User: The target is a Knr4/Smi1-like domain-containing protein from Bacillaceae.

Target sequence: MLYEKFVKKAKQQDERNDFAELEDSTSKSLPEPVRKFYSYANPVDVELRMSDLTSIKLYSADSLPALQQEYRMPEEFFVVATREGDPIFIKNGKVYTAVHGAGEWEKELLFNSFNEFLENIIDQIKL

Starting minibinder: MKTEAELLQEVVLEEVKKLEEILKDIEKYGVKKAKKEMNKIHEFLVENKDKLDKKVIKEIAEYMLIINDDLKQYLPGGRKPSKQEKDYKELLQ

Modelled complex:
């Protein structure tokens, strides 16, 4: 199962990576592909080092509303993770990133689905 | 002839120099490039902590924590100490 494999790999990389149960009231605010994953495993303090030396941070459901506000993204975007401070966000079921820093943001398509994002992490996580 | 500890020290100090060059012109290089270099230094220190001079480890760890705090001003979002920050704090003890 994709979600089980993801959780296993995350914990294998660093035992401090943890996952909890998702309360029903918080699940309603999540877009469907994110809600499905978070209903299985709500990340708690999850940071993943990738083979290219970048780190990807996943946020607990309780932290996601504040994350949306901090990035001030348009409402059609949903930030689900960060890569070294750059947002990883979902729009229309696809996964994007943008360079956050000086100047204007330029959106880059990363994956055609949230599950492809999870699969890429499983494949690239540095063990 | 140099010892293993001396060779490892030279490697990590060269990486610290690279990080310093990035930080001198952060608008040109970008925060992401600085953080990748910081991650490289972090991995090197953790992997070699038993082979490096403890004074050198502590000096670099203190410096990395300062740089990390400075870089937070460019990045919304991180409120908890990162695992990297926790590792450096542990190395200082």
């Amino acid at each position: 199962m994709l979600y089980e494999k993801f959780v296993k790999k995350a914990k294998q990389q660093d035992e401090r990576n943890d996952f909890a149960e998702l309360e029903d009231s918080t699940s309603k605010s999540l877009p469907e592909p994110v809600r499905k994953f978070y209903s299985y495993a709500n990340p708690v303090d999850v940071e993943l080092r990738m083979s290219d030396l970048t780190s990807i941070k996943l946020y607990s459901a309780d932290s996601l509303p504040a994350l949306q506000q901090e990035y001030r993204m348009p409402e059609e975007f949903f930030v689900v993770a960060t890569r070294e401070g750059d947002p990883i966000f979902i729009k229309n079921g696809k996964v994007y990133t943008a360079v956050h820093g000086a100047g204007e943001w330029e959106k880059e398509l990363l994956f055609n689905s949230f599950n492809e994002f999870l699969e890429n992490i499983i494949d690239q996580i540095k063990l | 002839m140099k010892t293993e500890a001396e060779l490892l020290q030279e490697v990590v100090l060269e990486e610290v120099k690279k990080l310093e060059e990035i930080l001198k012109d952060i608008e040109k290089y970008g925060v992401k490039k600085a953080k990748k270099e910081m991650n490289k230094i972090h991995e090197f220190l953790v992997e070699n902590k038993d082979k490096l001079d403890k004074k050198v480890i502590k000096e670099i760890a203190e410096y990395m924590l300062i740089i990390n705090d400075d870089l937070k001003q460019y990045l919304p979002g991180g409120r908890k100490p990162s695992k990297q920050e926790k590792d450096y704090k542990e190395l200082l003890q």

Reply: Every structure and outcome here is a computational prediction, and none has been confirmed by experiment.

User: What does Lys35→Ile/Arg79→Ile/Lys83→Glu/Gln84→Arg do to the binder?

Reply: This candidate is strongly disfavored by the calculation, and no reliable binding mode emerges. In the starting binder, Lys35 rests against target Glu84, Arg79 forms a salt bridge with target Glu70, and Lys83 hydrogen-bonds to target Asn17 and the backbone of Asp45. Removing positive charges beside acidic residues may be costly, but no single edit can be blamed.

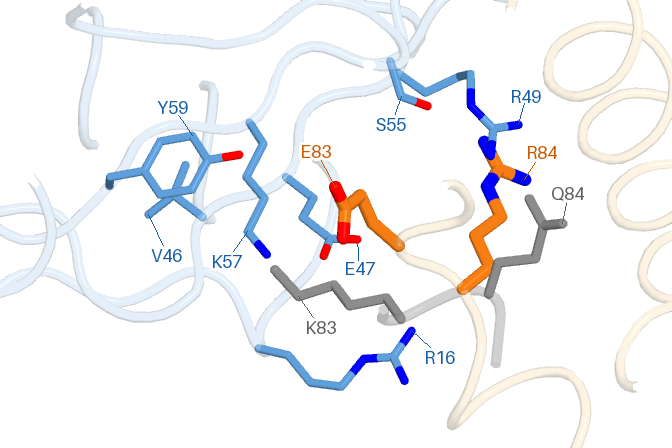
Lys83→Glu/Gln84→Arg overlaid on the starting pose near target Arg16, Glu47 and Arg49, with old side chains gray, new ones orange and target residues blue. Only one of the repeated predictions is pictured each time, with dashes for its possible hydrogen bonds; a bond that most other predictions lack is treated as absent in the text.

User: What about Lys36→Glu/Asp69→Glu/Arg79→Ile/Lys83→Pro?

Reply: It is predicted to be highly deleterious, leaving the placement uncertain. Binder Lys36 originally touches target Thr54, while Asp69 has no consistent partner. Isoleucine cannot keep the salt bridge to target Glu70, and proline at 83 removes a hydrogen-bonding side chain and may distort helix 4.

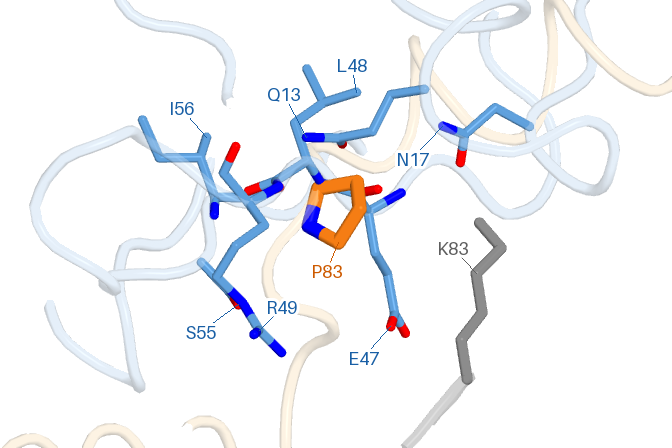
Lys83→Pro overlaid on the starting pose near target Asn17 and Glu47.

User: How does Tyr74→Asn/Gly77→Tyr/Ser82→Tyr/Lys83→His fare?

Reply: Affinity is expected to fall sharply, and the complex is poorly defined. Binder Tyr74 and Ser82 only graze the target, but the backbone of Gly77 hydrogen-bonds to target Glu70. Tyrosine might disturb that loop, and histidine at 83 lacks lysine's reach and dependable charge.

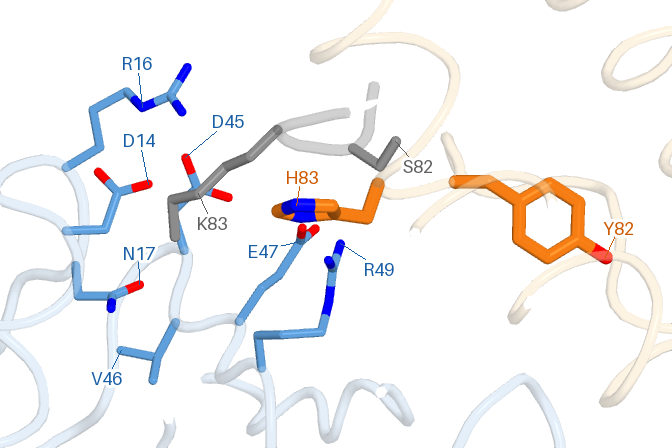
Ser82→Tyr/Lys83→His overlaid on the starting pose near target Asn17, Asp45 and Glu47.

User: And Asn39→Leu/His42→Tyr/Lys80→His/Gln84→Arg?

Reply: The calculation strongly disfavors it and finds no dependable pose. Of these binder residues, only Asn39, on helix 2, is well engaged, hydrogen-bonding to target Glu84 and the backbone of target Leu53. Leucine's side chain can make neither bond, a plausible cause, though the other edits may contribute.

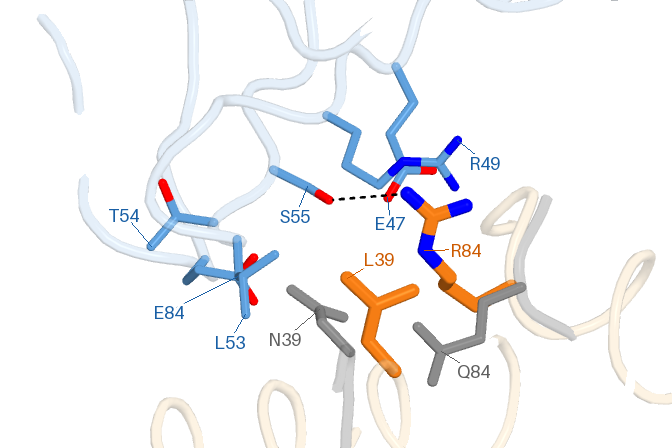
Asn39→Leu/Gln84→Arg with target Arg49, Leu53 and Glu84.

User: What happens with Glu14→Ile/Lys36→Glu/Leu75→Phe/Lys83→Pro?

Reply: A large loss of affinity is expected, with no trustworthy docking. Binder Glu14 makes no lasting contact, and Leu75 only brushes target Glu84 and Gly85. Suspicion therefore falls on the charge reversal at 36 and the proline at 83, a pair shared with an earlier candidate.

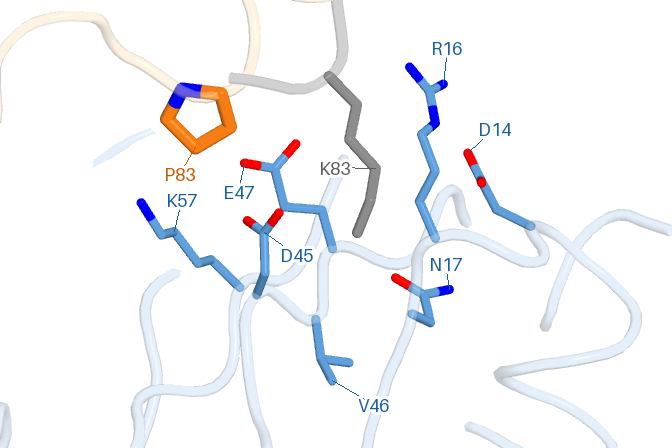
Lys83→Pro overlaid on the starting pose near target Arg16, Asn17 and Asp45.

User: What does Lys36→Glu do alone?

Reply: Even alone it is predicted to be highly deleterious, and the binder loses its defined pose. The lysine's modest contact with target Thr54 hardly explains so much, but target Asp52 is nearby and may repel a glutamate. This edit could account for both earlier candidates containing it, so they say little about proline at 83. The starting design remains the current lead.

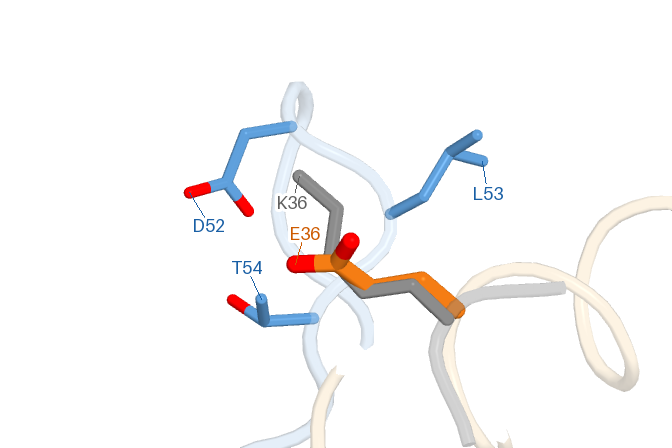
Lys36→Glu overlaid on the starting pose near target Asp52, Leu53 and Thr54.

User: How about Glu43→Asp?

Reply: This edit is predicted to be beneficial and gives a new current lead. On helix 2, the shorter aspartate keeps glutamate's salt bridges to target Arg49 and Lys126 while giving up the close packing against them. Binder Glu47 gains its own salt bridge to target Lys126, and binder Lys36 leaves target Thr54. The shorter acid may let the helix settle into a better charge pairing.

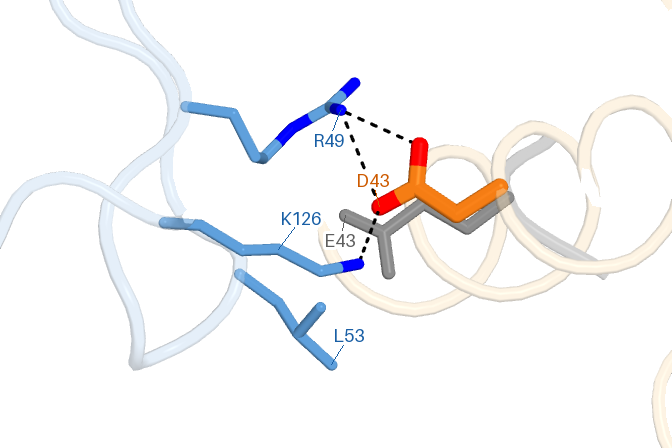
Glu43→Asp with target Arg49, Leu53 and Lys126.

User: Building on that, what about Lys33→Glu/Lys35→Arg?

Reply: The pair is favored by the calculation, and both edits join the current lead. Binder position 33 has no regular target contact before or after. At 35, lysine merely lies against target Glu84, whereas arginine adds a salt bridge, making it the likelier contributor. Binder Lys36 also regains its contact with target Thr54.

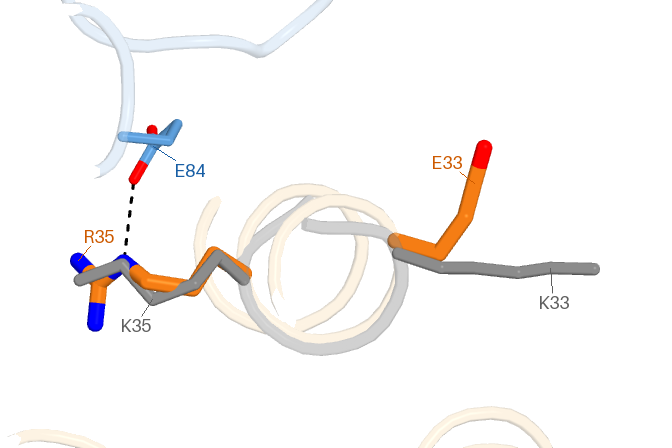
Lys33→Glu/Lys35→Arg with target Glu84.

User: What comes of Asn39→Asp/Leu75→Arg?

Reply: These edits are expected to reduce affinity greatly, and no convincing complex forms. In the current lead, binder Asn39 hydrogen-bonds to target Arg49, Glu84 and the Leu53 backbone. Aspartate has a similar shape but loses the amide's hydrogen-bond donor and brings negative charge toward target Glu84. Arginine at the peripheral position 75 could also be responsible.

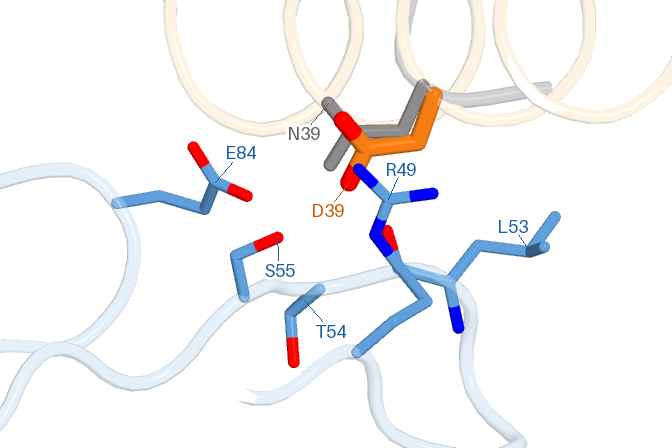
Asn39→Asp overlaid on the current lead's pose near target Arg49, Leu53 and Glu84.

User: And Lys32→Asp/Tyr74→Arg?

Reply: They are strongly disfavored by the calculation, which cannot place the binder with confidence. Binder Lys32, on helix 2, forms a salt bridge with target Asp86 despite lying near target Arg83. Aspartate would turn that attraction into repulsion. Binder Tyr74 only skims target His100, although its replacement is not tested separately.

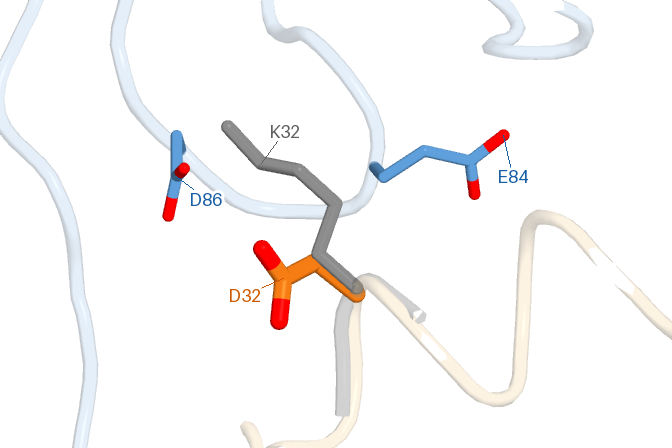
Lys32→Asp overlaid on the current lead's pose near target Glu84 and Asp86.

User: What if the edit is Lys32→Arg?

Reply: That is predicted to be neutral, so the current lead stands. Arginine keeps the salt bridge to target Asp86 and the proximity to positively charged target Arg83. It adds contact with target Thr54, and binder Lys36 reaches target Leu53, without evident benefit. Charge appears to matter more here than extra contact.

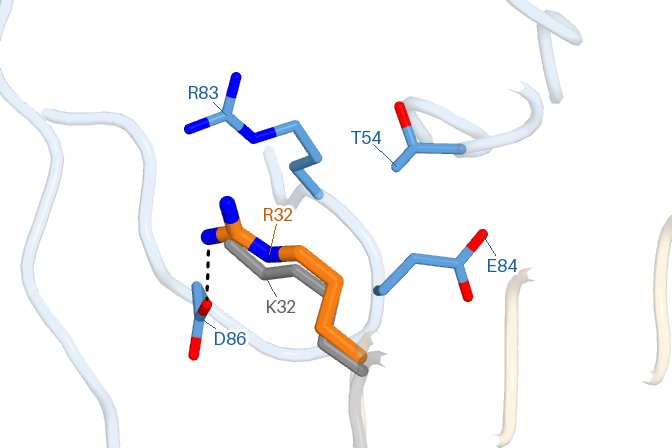
Lys32→Arg with target Thr54, Arg83, Glu84 and Asp86.

User: How does Lys32→Arg/His42→Arg/Arg79→Lys/Lys83→Arg compare?

Reply: This candidate is expected to enhance affinity and becomes the current lead, with all its edits retained. Binder Arg83 keeps lysine's hydrogen bonds to target Asn17 and the Asp45 backbone. It adds salt bridges to target Asp14 and Asp45 and hydrogen bonds to the backbones of target Arg16 and Glu47. Arginine's broad guanidinium group suits such a cluster of acceptors, and binder Arg32 also now touches target Glu84.

There are apparent costs: binder Lys79 loses the salt bridge to target Glu70, binder Asp43 loses the one to target Arg49, and binder Arg42 and Arg83 sit near the like charges of target Arg49 and Arg16, respectively. Position 83 is the most plausible source of the gain, but no candidate isolates it.

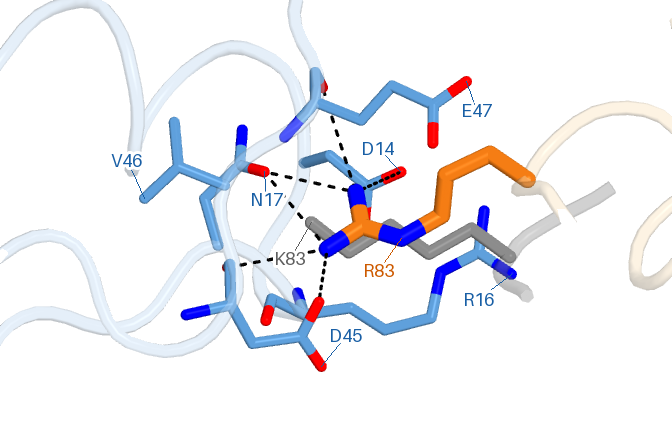
Lys83→Arg with target Asp14, Arg16, Asn17, Asp45 and Glu47.

User: What is the effect of Lys36→Asn?

Reply: It is predicted to be deleterious, though the pose survives. Asparagine touches target Leu53 and Thr54 just as lysine does, so the contacts do not explain the loss. Together with the more damaging glutamate, it suggests that this acidic neighborhood prefers a positive charge.

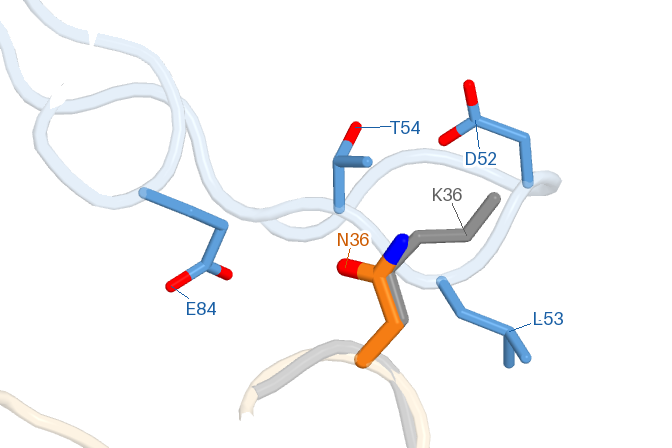
Lys36→Asn with target Asp52, Leu53, Thr54 and Glu84.

User: What about Asn39→Arg/Asp43→Glu/Tyr74→Phe/Pro76→Leu?

Reply: The calculation disfavors this heavily, with no settled binding mode. Arginine may be too long to reproduce binder Asn39's hydrogen bonds, and glutamate at 43 undoes an earlier gain. Binder Pro76 nestles against target Glu70, Tyr71 and Gly85, and leucine may loosen its loop. These effects and the hydroxyl lost at 74 cannot be separated.

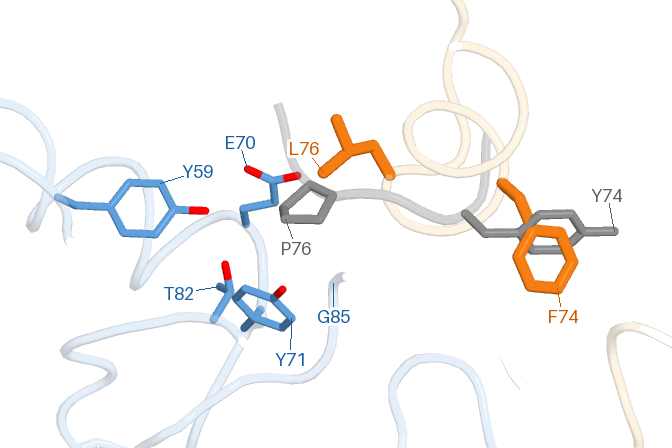
Tyr74→Phe/Pro76→Leu overlaid on the current lead's pose near target Glu70, Tyr71 and Gly85.

User: How does Glu10→Arg/Arg35→Ile do?

Reply: It is expected to reduce affinity substantially. Binder position 10 has no persistent target contact either way. Isoleucine at 35 still touches target Glu84 but cannot form the salt bridge, and binder Arg32 and Asn39 lose their contacts with that glutamate too. Binder Pro76 slips off target Glu70, and a restored bridge from binder Asp43 to target Arg49 does not compensate. The disruption seems to center on position 35.

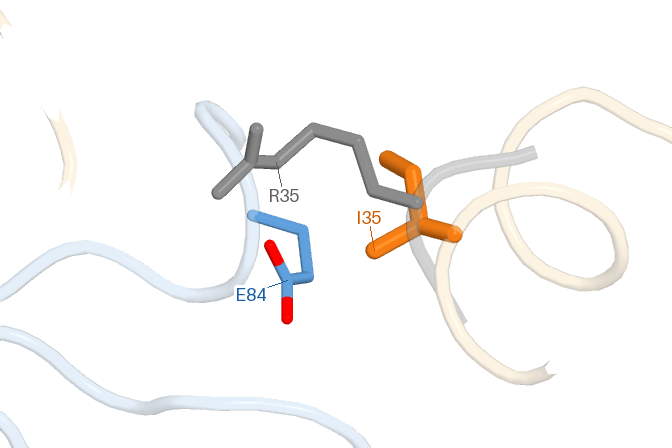
Glu10→Arg/Arg35→Ile, showing position 35 with target Glu84.

User: And Arg35→Lys?

Reply: This edit is disfavored by the calculation and is not kept. Lysine preserves the charge and the contact with target Glu84, yet the salt bridge disappears, and binder Pro76 loses touch with target Gly85. Because this edit stands alone, it supports a specific preference for arginine, probably for its reach and hydrogen-bonding geometry.

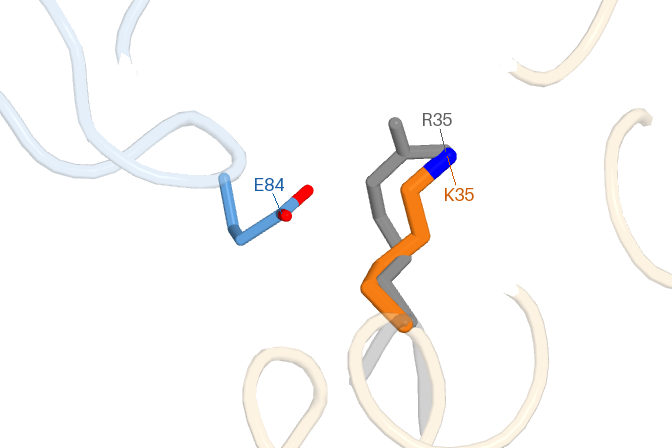
Arg35→Lys with target Glu84.

User: Which design is best overall, and what does this target want?

Reply: The best carries Lys32→Arg/Lys33→Glu/Lys35→Arg/His42→Arg/Glu43→Asp/Arg79→Lys/Lys83→Arg. It is predicted to bind far better than the starting design, with a confidently modelled interface.

Its sequence: MKTEAELLQEVVLEEVKKLEEILKDIEKYGVREARKEMNKIRDFLVENKDKLDKKVIKEIAEYMLIINDDLKQYLPGGKKPSRQEKDYKELLQ

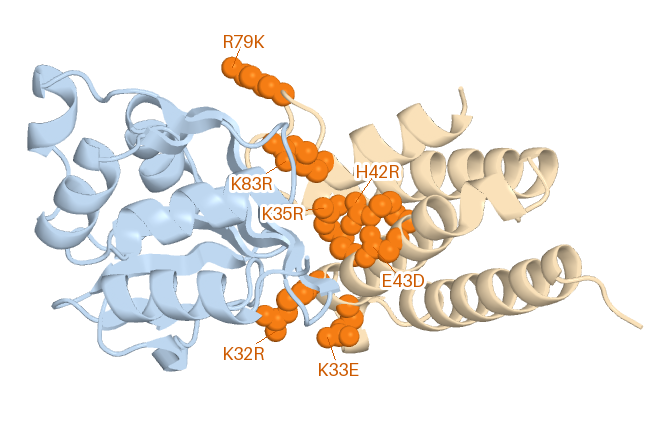
The final complex, with the target pale blue, the binder pale orange and side chains that differ from the start as orange spheres.

On binder helix 2, the predictions favor positive charges facing the target's acidic surface: lysine or arginine at 32 for Asp86, arginine at 35 for Glu84, and lysine at 36 over Leu53 and Thr54. They also favor the short acid Asp43 opposite target Lys126. Binder Asn39 appears worth keeping for its hydrogen bonds to target Leu53 and Glu84, although it is only ever replaced alongside other edits.

On helix 4, the favored design places Arg83 among target Asp14, Asn17, Asp45 and nearby backbone groups, with binder Asp87 pairing with target Arg16. In the binder's loop, Pro76 and Gly77 hold against target Glu70 and Tyr71, while the salt bridge from position 79 appears dispensable.

The predictions most clearly discourage glutamate or asparagine at binder position 36 and lysine at 35. Less directly, they argue against acids at 32, 39 or 83, hydrophobic residues at 35 or 39, and bulky replacements at 76 or 77.